The binder, an antibody Fv, covers a surface of strands and adjoining loops on a bacterial OB domain-containing protein. The patch is rich in glutamates and also presents a tryptophan and a loop with two consecutive prolines.

Target sequence: MLLEGEISEINTPPNKADQFRELSIWIPETEEHVELTCFMHEVQKAGLEEGSKISIKIEKKFDIDSLTRDLLKPQ

Starting design: VH: EVQLVESGGGLVQPKGSLKLSCATSGFTFSDYKMHWVRQAPGKDLEWVARILISKHGGATYYAASVKDRITISRDDSQSMLYLEMNSLRSEDTAMYYCVRMSHVGIQYYLDFWGQGTTLTVSS VL: EIQMTQTTSSLSASLGDRVTISCRASQDVGGDVNWYQQQPDGAVKLLIYYASNLHSGVPSRFSGSGSGTDYSLTITNLEQEDIATYFCQQKNSNTYTFGGGTKLEIK

A model of the two together, with the target as the first chain:
């Protein structure tokens, strides 16, 4: 699942200013803000700022233990 | 030339209501986040509220001391910023500044301030 | 909430002097500190943003420095127009916090 958004604000979290930044991301399709905490160095490396267009990708991860249990089920 | 001109201040009774206005010119108003900042007589500057640009839903944020009594709003077609205040208290007596926020990269700052309008809540 | 402390509430200095105004944050703010000048008539303008960047149109005799929790504004070659109160400011997600101000008077 892919959500398209635009960064509306980048904030400094309390207590962790040298490590993290908080991204506020406006999602026009759902008319809401998504709040994400990112490493400061990743924000700087990617050149993220207010107005940056971004995508949020949500993927279901496979549960290896669940798959293993299914293969080992008594028949 | 960037200009911010506040108006609508005056004398009001406790528990009364007032709406402050800020007329802006000299910049594309719809591109900028806006703030209200106040200063009680002889006191420190105190941030009151901010509003994001309409492109980002016009989201509003408030200081805890004024939350639920104050509404910030904007009219991009008229280049106007507003502050509606209800249930006024004596501690709301202050000079109120209309303020523009700019950024460079991830660095935010309040780059232009109006001259202010005075609200006095009678005792 | 991050608190910004300016322990010196007022300073007196002579024209041509160099003064330094200090500001301490209650937590490490990563250089996210701005400085504002408030004139006696109440007019406010930005001087310095992000600890050390000089805002457009501000005289080069103003400079800012600092890191972590400790920040300062330095004014060299003081002029009469520098009579003002100086505020540091920091923000986080939902809160903007100003220091208590340092009033500068010129003898």
């Amino acid at each position: 699942m892919l959500l398209e958004g635009e960064i509306s604000e980048i904030n400094t979290p309390p207590n962790k200013a040298d490590q993290f930044r908080e991204l506020s991301i406006w999602i026009p399709e759902t008319e809401e803000h998504v709040e994400l905490t990112c490493f400061m160095h990743e924000v700087q490396k990617a050149g993220l700022e207010e107005g940056s267009k971004i995508s949020i990708k949500i993927e279901k991860k496979f549960d290896i233990d669940s798959l293993t249990r299914d293969l080992l089920k008594p028949q | 030339e960037v200009q911010l001109v506040e108006s609508g201040g005056g004398l009001v009774q406790p528990k009364g209501s007032l709406k402050l206005s800020c007329a802006t010119s000299g910049f594309t108003f719809s591109d900028y986040k806006m703030h209200w900042v106040r200063q009680a007589p002889g006191k420190d500057l105190e941030w009151v509220a901010r509003i994001l640009i309409s492109k980002h839903g016009g989201a509003t944020y408030y200081a805890a001391s004024v939350k639920d009594r104050i509404t910030i709003s904007r009219d991009d077609s008229q280049s106007m910023l507003y502050l509606e205040m209800n249930s006024l208290r004596s501690e709301d007596t202050a000079m109120y500044y209309c303020v523009r926020m700019s950024h460079v990269g991830i660095q935010y700052y309040l780059d232009f301030w109006g001259q202010g309008t005075t609200l006095t809540v009678s005792s | 909430e991050i608190q910004m402390t300016q322990t010196t509430s007022s300073l007196s200095a002579s024209l041509g002097d160099r003064v330094t105004i200090s500001c301490r944050a209650s937590q490490d703010v990563g250089g996210d500190v701005n400085w504002y000048q408030q004139q006696p008539d109440g007019a406010v303008k930005l001087l310095i943003y992000y600890a050390s960047n000089l805002h457009s149109g501000v005289p080069s005799r103003f400079s800012g420095s600092g890191s972590g929790t400790d920040y300062s504004l330095t004014i060299t070659n003081l002029e009469q127009e520098d009579i003002a109160t100086y505020f540091c400011q920091q923000k986080n997600s939902n809160t903007y916090t100003f220091g208590g101000g340092t009033k500068l008077e010129i003898k």

Numbering runs sequentially along each chain rather than by an antibody scheme. All structures and outcomes here are model predictions, untested by experiment.

## Trial 1: heavy-chain Gly57Glu

Heavy-chain Gly57, in CDR-H2, grazes target Trp26. How does glutamate fare here?

It ranks worse, so the start remains the working design. Glutamate rests against Trp26 but approaches target Glu31, and repulsion may contribute to the cost.

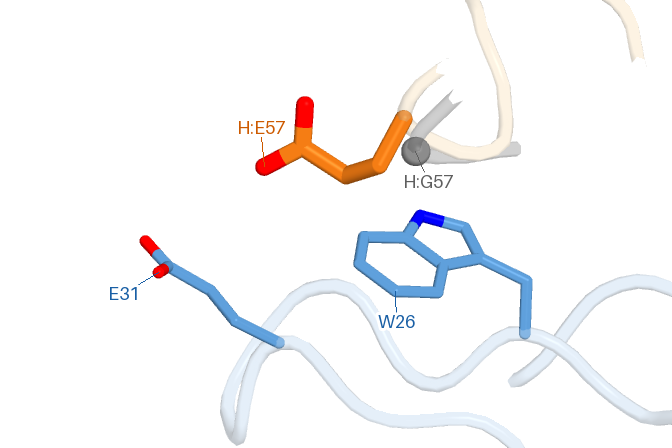
Heavy-chain Gly57Glu (old side chain gray, new orange) beside target Trp26 and Glu31 (blue). In every panel, a dashed line is a polar contact in that particular model; only those that persist from model to model count as bonds in the text.

## Trial 2: heavy-chain Arg50Lys

Heavy-chain Arg50, in CDR-H2, forms a salt bridge with target Glu9. What happens with lysine?

The replacement ranks better and joins the working design. The bridge persists, light-chain Lys91 adds another to Glu9, and light-chain Ser93 gains a backbone-to-backbone hydrogen bond with target Thr12. The slimmer lysine may leave more room around the glutamate.

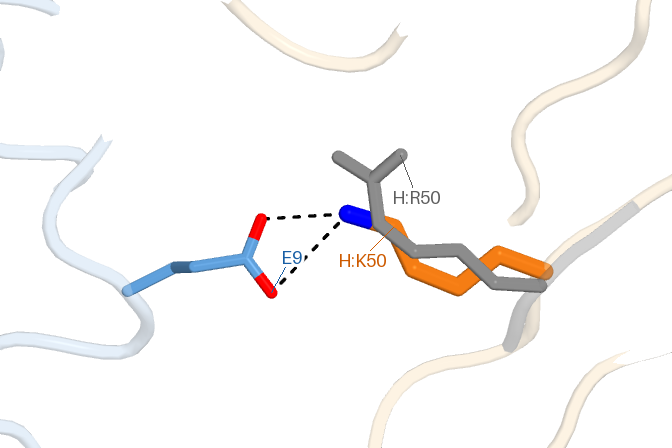
Heavy-chain Arg50Lys beside target Glu9.

## Trial 3: light-chain Tyr50Ser

Light-chain Tyr50, in CDR-L2, hydrogen-bonds to target Arg21. What does serine change?

The ranking is about the same, and tyrosine stays. Serine makes no lasting target contact, suggesting that the bond contributes little.

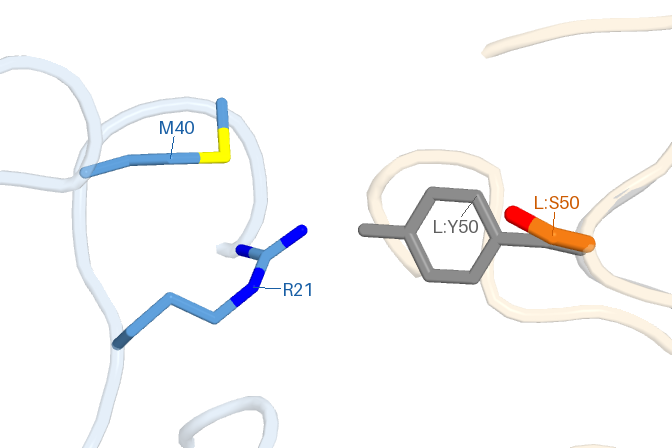
Light-chain Tyr50Ser with target Arg21 and Met40.

## Trial 4: light-chain Ser93Tyr

Light-chain Ser93, in CDR-L3, hydrogen-bonds to target Glu22 and the Thr12 backbone. How does tyrosine compare?

The two rank roughly level, so serine remains. Tyrosine lies against target Asn11, Pro13 and Glu22, and its packing may offset the lost hydrogen bonds.

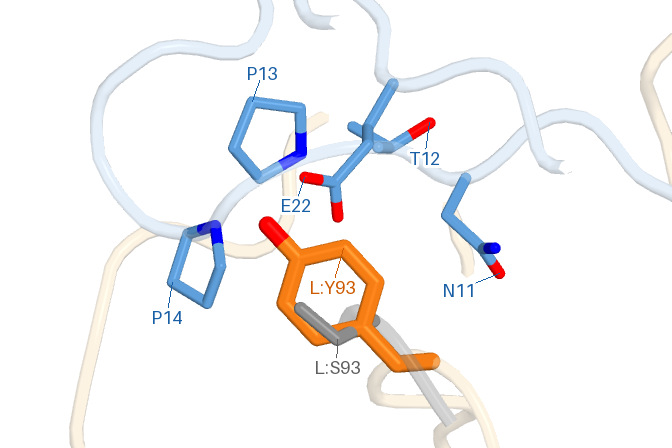
Light-chain Ser93Tyr with target Asn11, Thr12, Pro13 and Glu22.

## Trial 5: heavy-chain His56Ile

Heavy-chain His56, in CDR-H2, hydrogen-bonds to target Glu6, sits against Ser8 and Trp26, and bonds through its backbone to His33. What does isoleucine do?

It ranks far worse and is dropped. The Glu6 bond disappears, and heavy-chain Lys55 loses its Glu6 salt bridge and backbone bond to Trp26. Packing survives, so the polar losses are the likely cause.

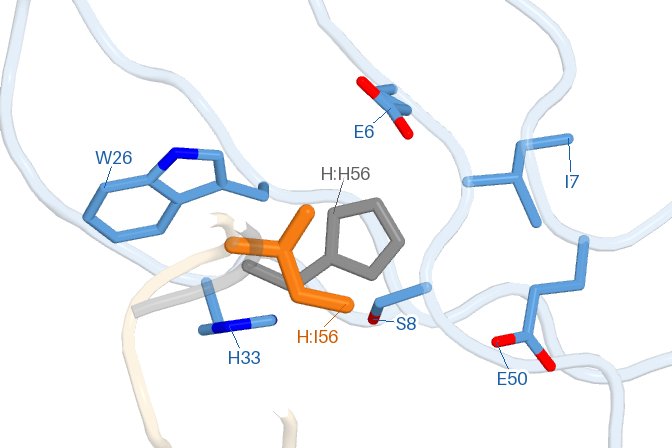
Heavy-chain His56Ile with target Glu6, Ser8, Trp26 and His33.

## Trial 6: heavy-chain His56Asn

What if that histidine, contacting target Glu6, Ser8, Trp26 and His33, becomes asparagine?

The design ranks worse, and histidine stays. Asparagine retains the Glu6 bond and the packing, but the backbone bond to His33 goes. Bonding to Glu6 is apparently only part of histidine's contribution.

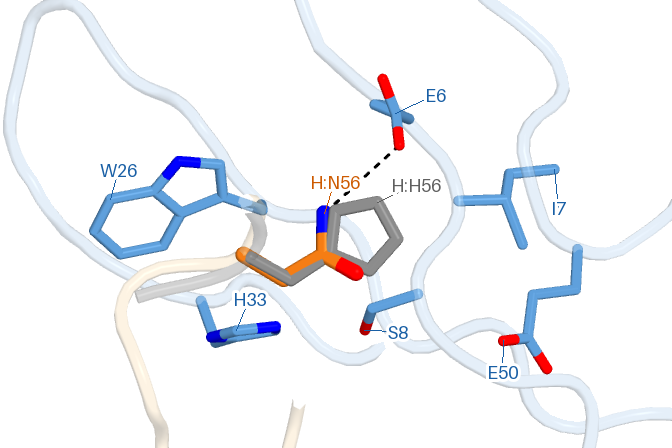
Heavy-chain His56Asn with target Glu6, Ser8, Trp26 and His33.

## Trial 7: light-chain Asn92Val

Light-chain Asn92, in CDR-L3, touches target Pro14 and hydrogen-bonds to the Thr12 backbone. How does valine fare?

Valine ranks better and is carried forward. It keeps only the Pro14 contact. A nonpolar side chain may suit the proline ring, though no new contact explains the gain.

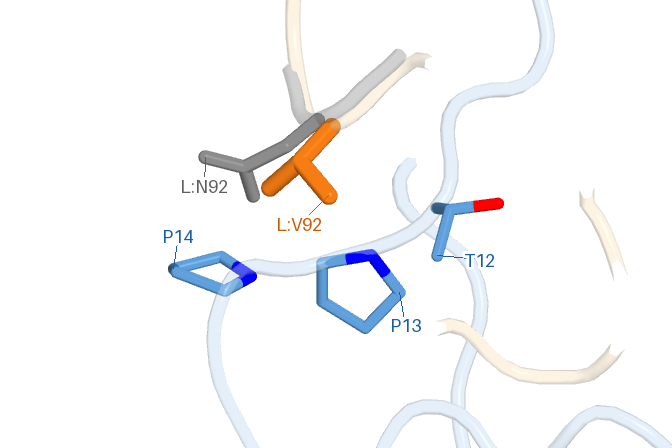
Light-chain Asn92Val with target Thr12, Pro13 and Pro14.

## Trial 8: light-chain Asp28Gly

Light-chain Asp28, in CDR-L1, lies near the like-charged target Asp18. What follows from switching to glycine?

The ranking hardly moves, and aspartate is retained. Glycine just brushes target Ala17. The repulsion may be mild, or added flexibility may cancel the relief.

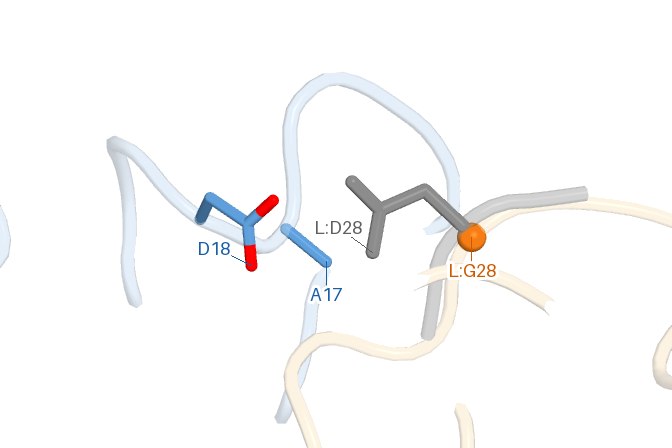
Light-chain Asp28Gly with target Ala17 and Asp18.

## Trial 9: heavy-chain Ala59Val

Heavy-chain Ala59, in CDR-H2, scarcely reaches target His33. What does the larger valine do?

It ranks about the same, leaving alanine in place. Valine does pack against His33, but that contact seems to add little.

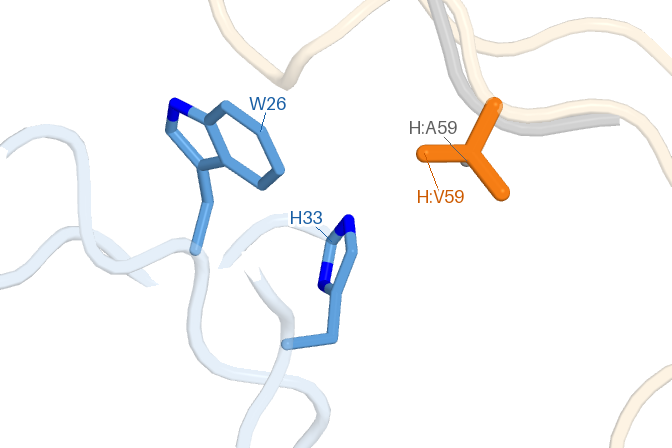
Heavy-chain Ala59Val with target Trp26 and His33.

## Trial 10: heavy-chain Gly57Val

Heavy-chain Gly57 still only skims target Trp26. How does uncharged valine compare?

Valine ranks worse, so glycine stays. It packs against Trp26, but heavy-chain Lys55 and His56 lose their backbone bonds to target Trp26 and His33. Since glutamate also cost rank, this loop may need glycine's small size or backbone freedom.

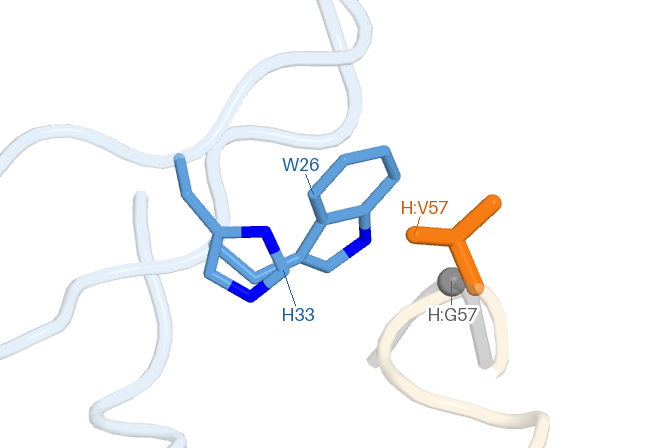
Heavy-chain Gly57Val with target Trp26 and His33.

## Trial 11: heavy-chain Tyr108Lys

Heavy-chain Tyr108, in CDR-H3, lies across target Glu9, Ile10 and Glu50, hydrogen-bonding to Glu50 and the Ile10 backbone. What happens with lysine?

The result ranks far worse and is discarded. Lysine bridges to Glu9 and bonds to target Asn11, while light-chain Lys91 loses its Asn11 bond. Complementary charge apparently cannot replace tyrosine's packing and hydrogen bonds.

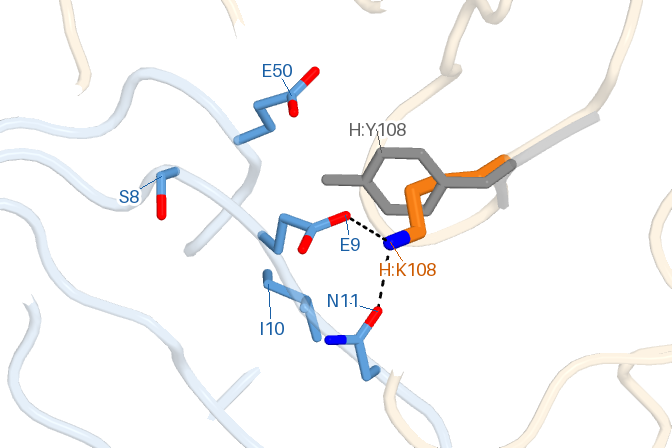
Heavy-chain Tyr108Lys with target Glu9, Ile10, Asn11 and Glu50.

## Trial 12: light-chain Val29Arg

Light-chain Val29, in CDR-L1, makes glancing contact with target Thr12 and Ala17. How does arginine fare?

Arginine ranks better and enters the working design. It hydrogen-bonds to the backbone of target Pro13 and Pro14, and light-chain Ile2 now meets Pro14. Its long side chain probably helps by bringing donors to the loop's carbonyl oxygens.

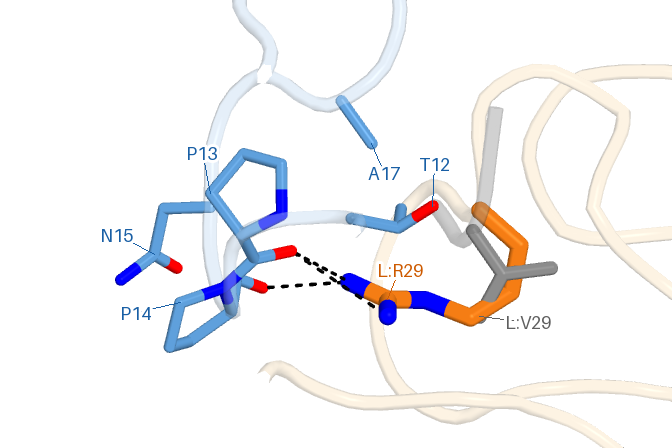
Light-chain Val29Arg with target Thr12, Pro13, Pro14 and Ala17.

## Trial 13: light-chain Asp32Leu

Light-chain Asp32, in CDR-L1, touches and hydrogen-bonds to target Thr12. What does the similarly shaped leucine do?

This design ranks far worse, and aspartate stays. Leucine still touches Thr12 but cannot make the bond, and heavy-chain Ile106 and Tyr108 lose packing against target Met40 and Ile10. Leaving the threonine without its polar partner is a plausible cause.

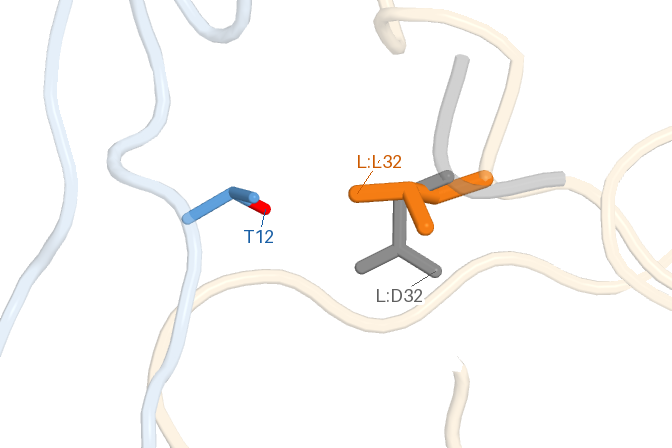
Light-chain Asp32Leu beside target Thr12.

## Trial 14: heavy-chain His56Leu

Heavy-chain His56 still engages target Glu6, Ser8, Trp26 and His33. How does leucine compare?

It ranks worse and is set aside. Leucine contacts all four but cannot hydrogen-bond to Glu6, and heavy-chain Lys55 again loses its Glu6 bridge and Trp26 bond. The three replacements suggest that histidine's shape and polarity both matter.

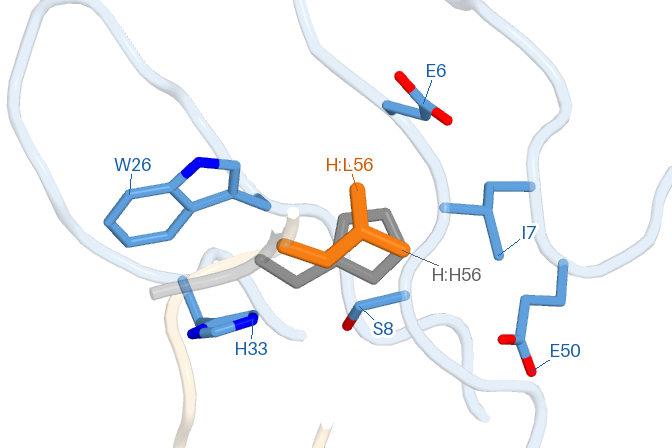
Heavy-chain His56Leu with target Glu6, Ser8, Trp26 and His33.

## Trial 15: heavy-chain Tyr108Pro

Heavy-chain Tyr108 spans target Glu9, Ile10 and Glu50. What if proline takes its place?

Proline ranks far worse, so tyrosine remains. Only a faint Ile10 contact is left. Losing the aromatic ring and both hydrogen bonds probably explains this, and proline may also constrain the loop.

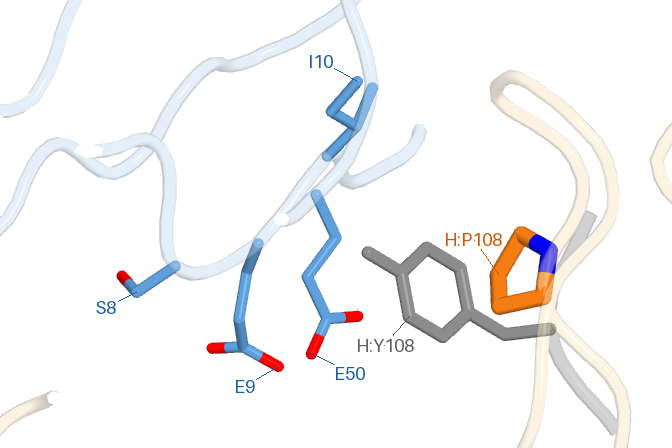
Heavy-chain Tyr108Pro with target Glu9, Ile10 and Glu50.

## Trial 16: heavy-chain Tyr108Leu

How does leucine fare in place of the same tyrosine, against target Glu9, Ile10 and Glu50?

It too ranks far worse and is not kept. Leucine merely grazes those residues and target Asn11, and light-chain Lys91 loses its Glu9 bridge. Hydrophobic bulk alone seems insufficient.

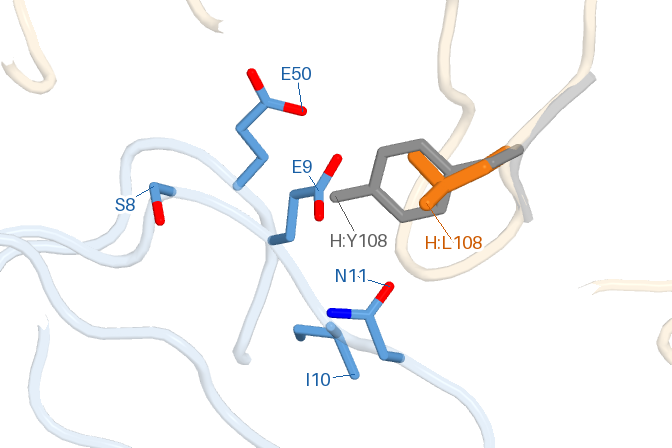
Heavy-chain Tyr108Leu with target Glu9, Ile10, Asn11 and Glu50.

## Trial 17: heavy-chain His103Thr

Heavy-chain His103, in CDR-H3, leans on target Glu50. What does threonine change?

The design ranks far worse, and histidine stays. Threonine gains a hydrogen bond to Glu50, but heavy-chain Tyr108 loses its packing against target Glu9 and Ile10 and its bond to the Ile10 backbone. Histidine may help position that tyrosine.

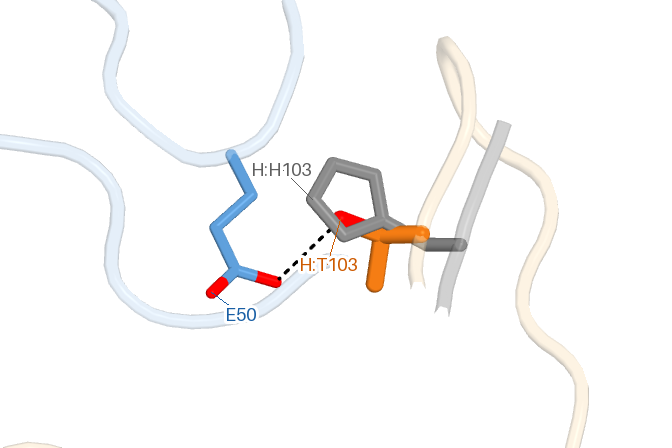
Heavy-chain His103Thr beside target Glu50.

## The final design

The best design combines heavy-chain Arg50Lys with light-chain Asn92Val and Val29Arg. It ranks far better than the start, and its interface is predicted with confidence.

Final sequence: VH: EVQLVESGGGLVQPKGSLKLSCATSGFTFSDYKMHWVRQAPGKDLEWVAKILISKHGGATYYAASVKDRITISRDDSQSMLYLEMNSLRSEDTAMYYCVRMSHVGIQYYLDFWGQGTTLTVSS VL: EIQMTQTTSSLSASLGDRVTISCRASQDRGGDVNWYQQQPDGAVKLLIYYASNLHSGVPSRFSGSGSGTDYSLTITNLEQEDIATYFCQQKVSNTYTFGGGTKLEIK

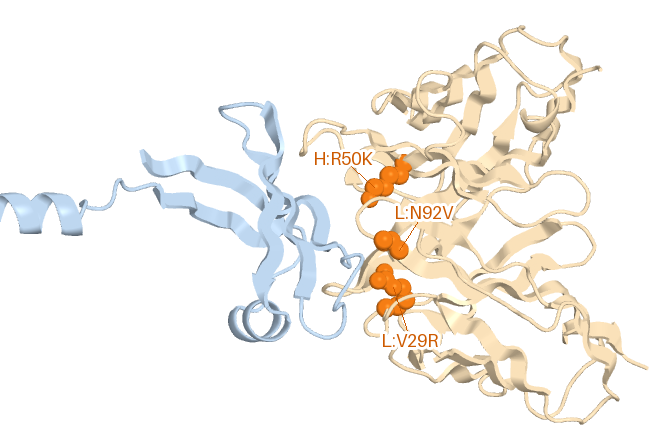
The final complex, with the target pale blue, the binder pale orange and side chains that differ from the start as orange spheres.

## What this target wants

The predictions favor lysines around target Glu9, at heavy-chain positions 33 and 50 and light-chain position 91. Beside them they favor heavy-chain Tyr108, which both packs and hydrogen-bonds, with heavy-chain His103 as its likely support. Near target Glu6 and Trp26, the preferred arrangement is heavy-chain Lys55, the polar ring of His56 and a glycine at position 57.

Along the target's proline loop, the predictions favor light-chain Asp32 as a polar partner for Thr12, a long hydrogen-bond donor at light-chain position 29, and a small nonpolar side chain at light-chain position 92.

They disfavor trading the hydrogen bonds of heavy-chain His56, heavy-chain Tyr108 or light-chain Asp32 for aliphatic side chains, or giving up that tyrosine for another positive charge. Extra packing at heavy-chain position 59 or light-chain position 93 brings no predicted gain.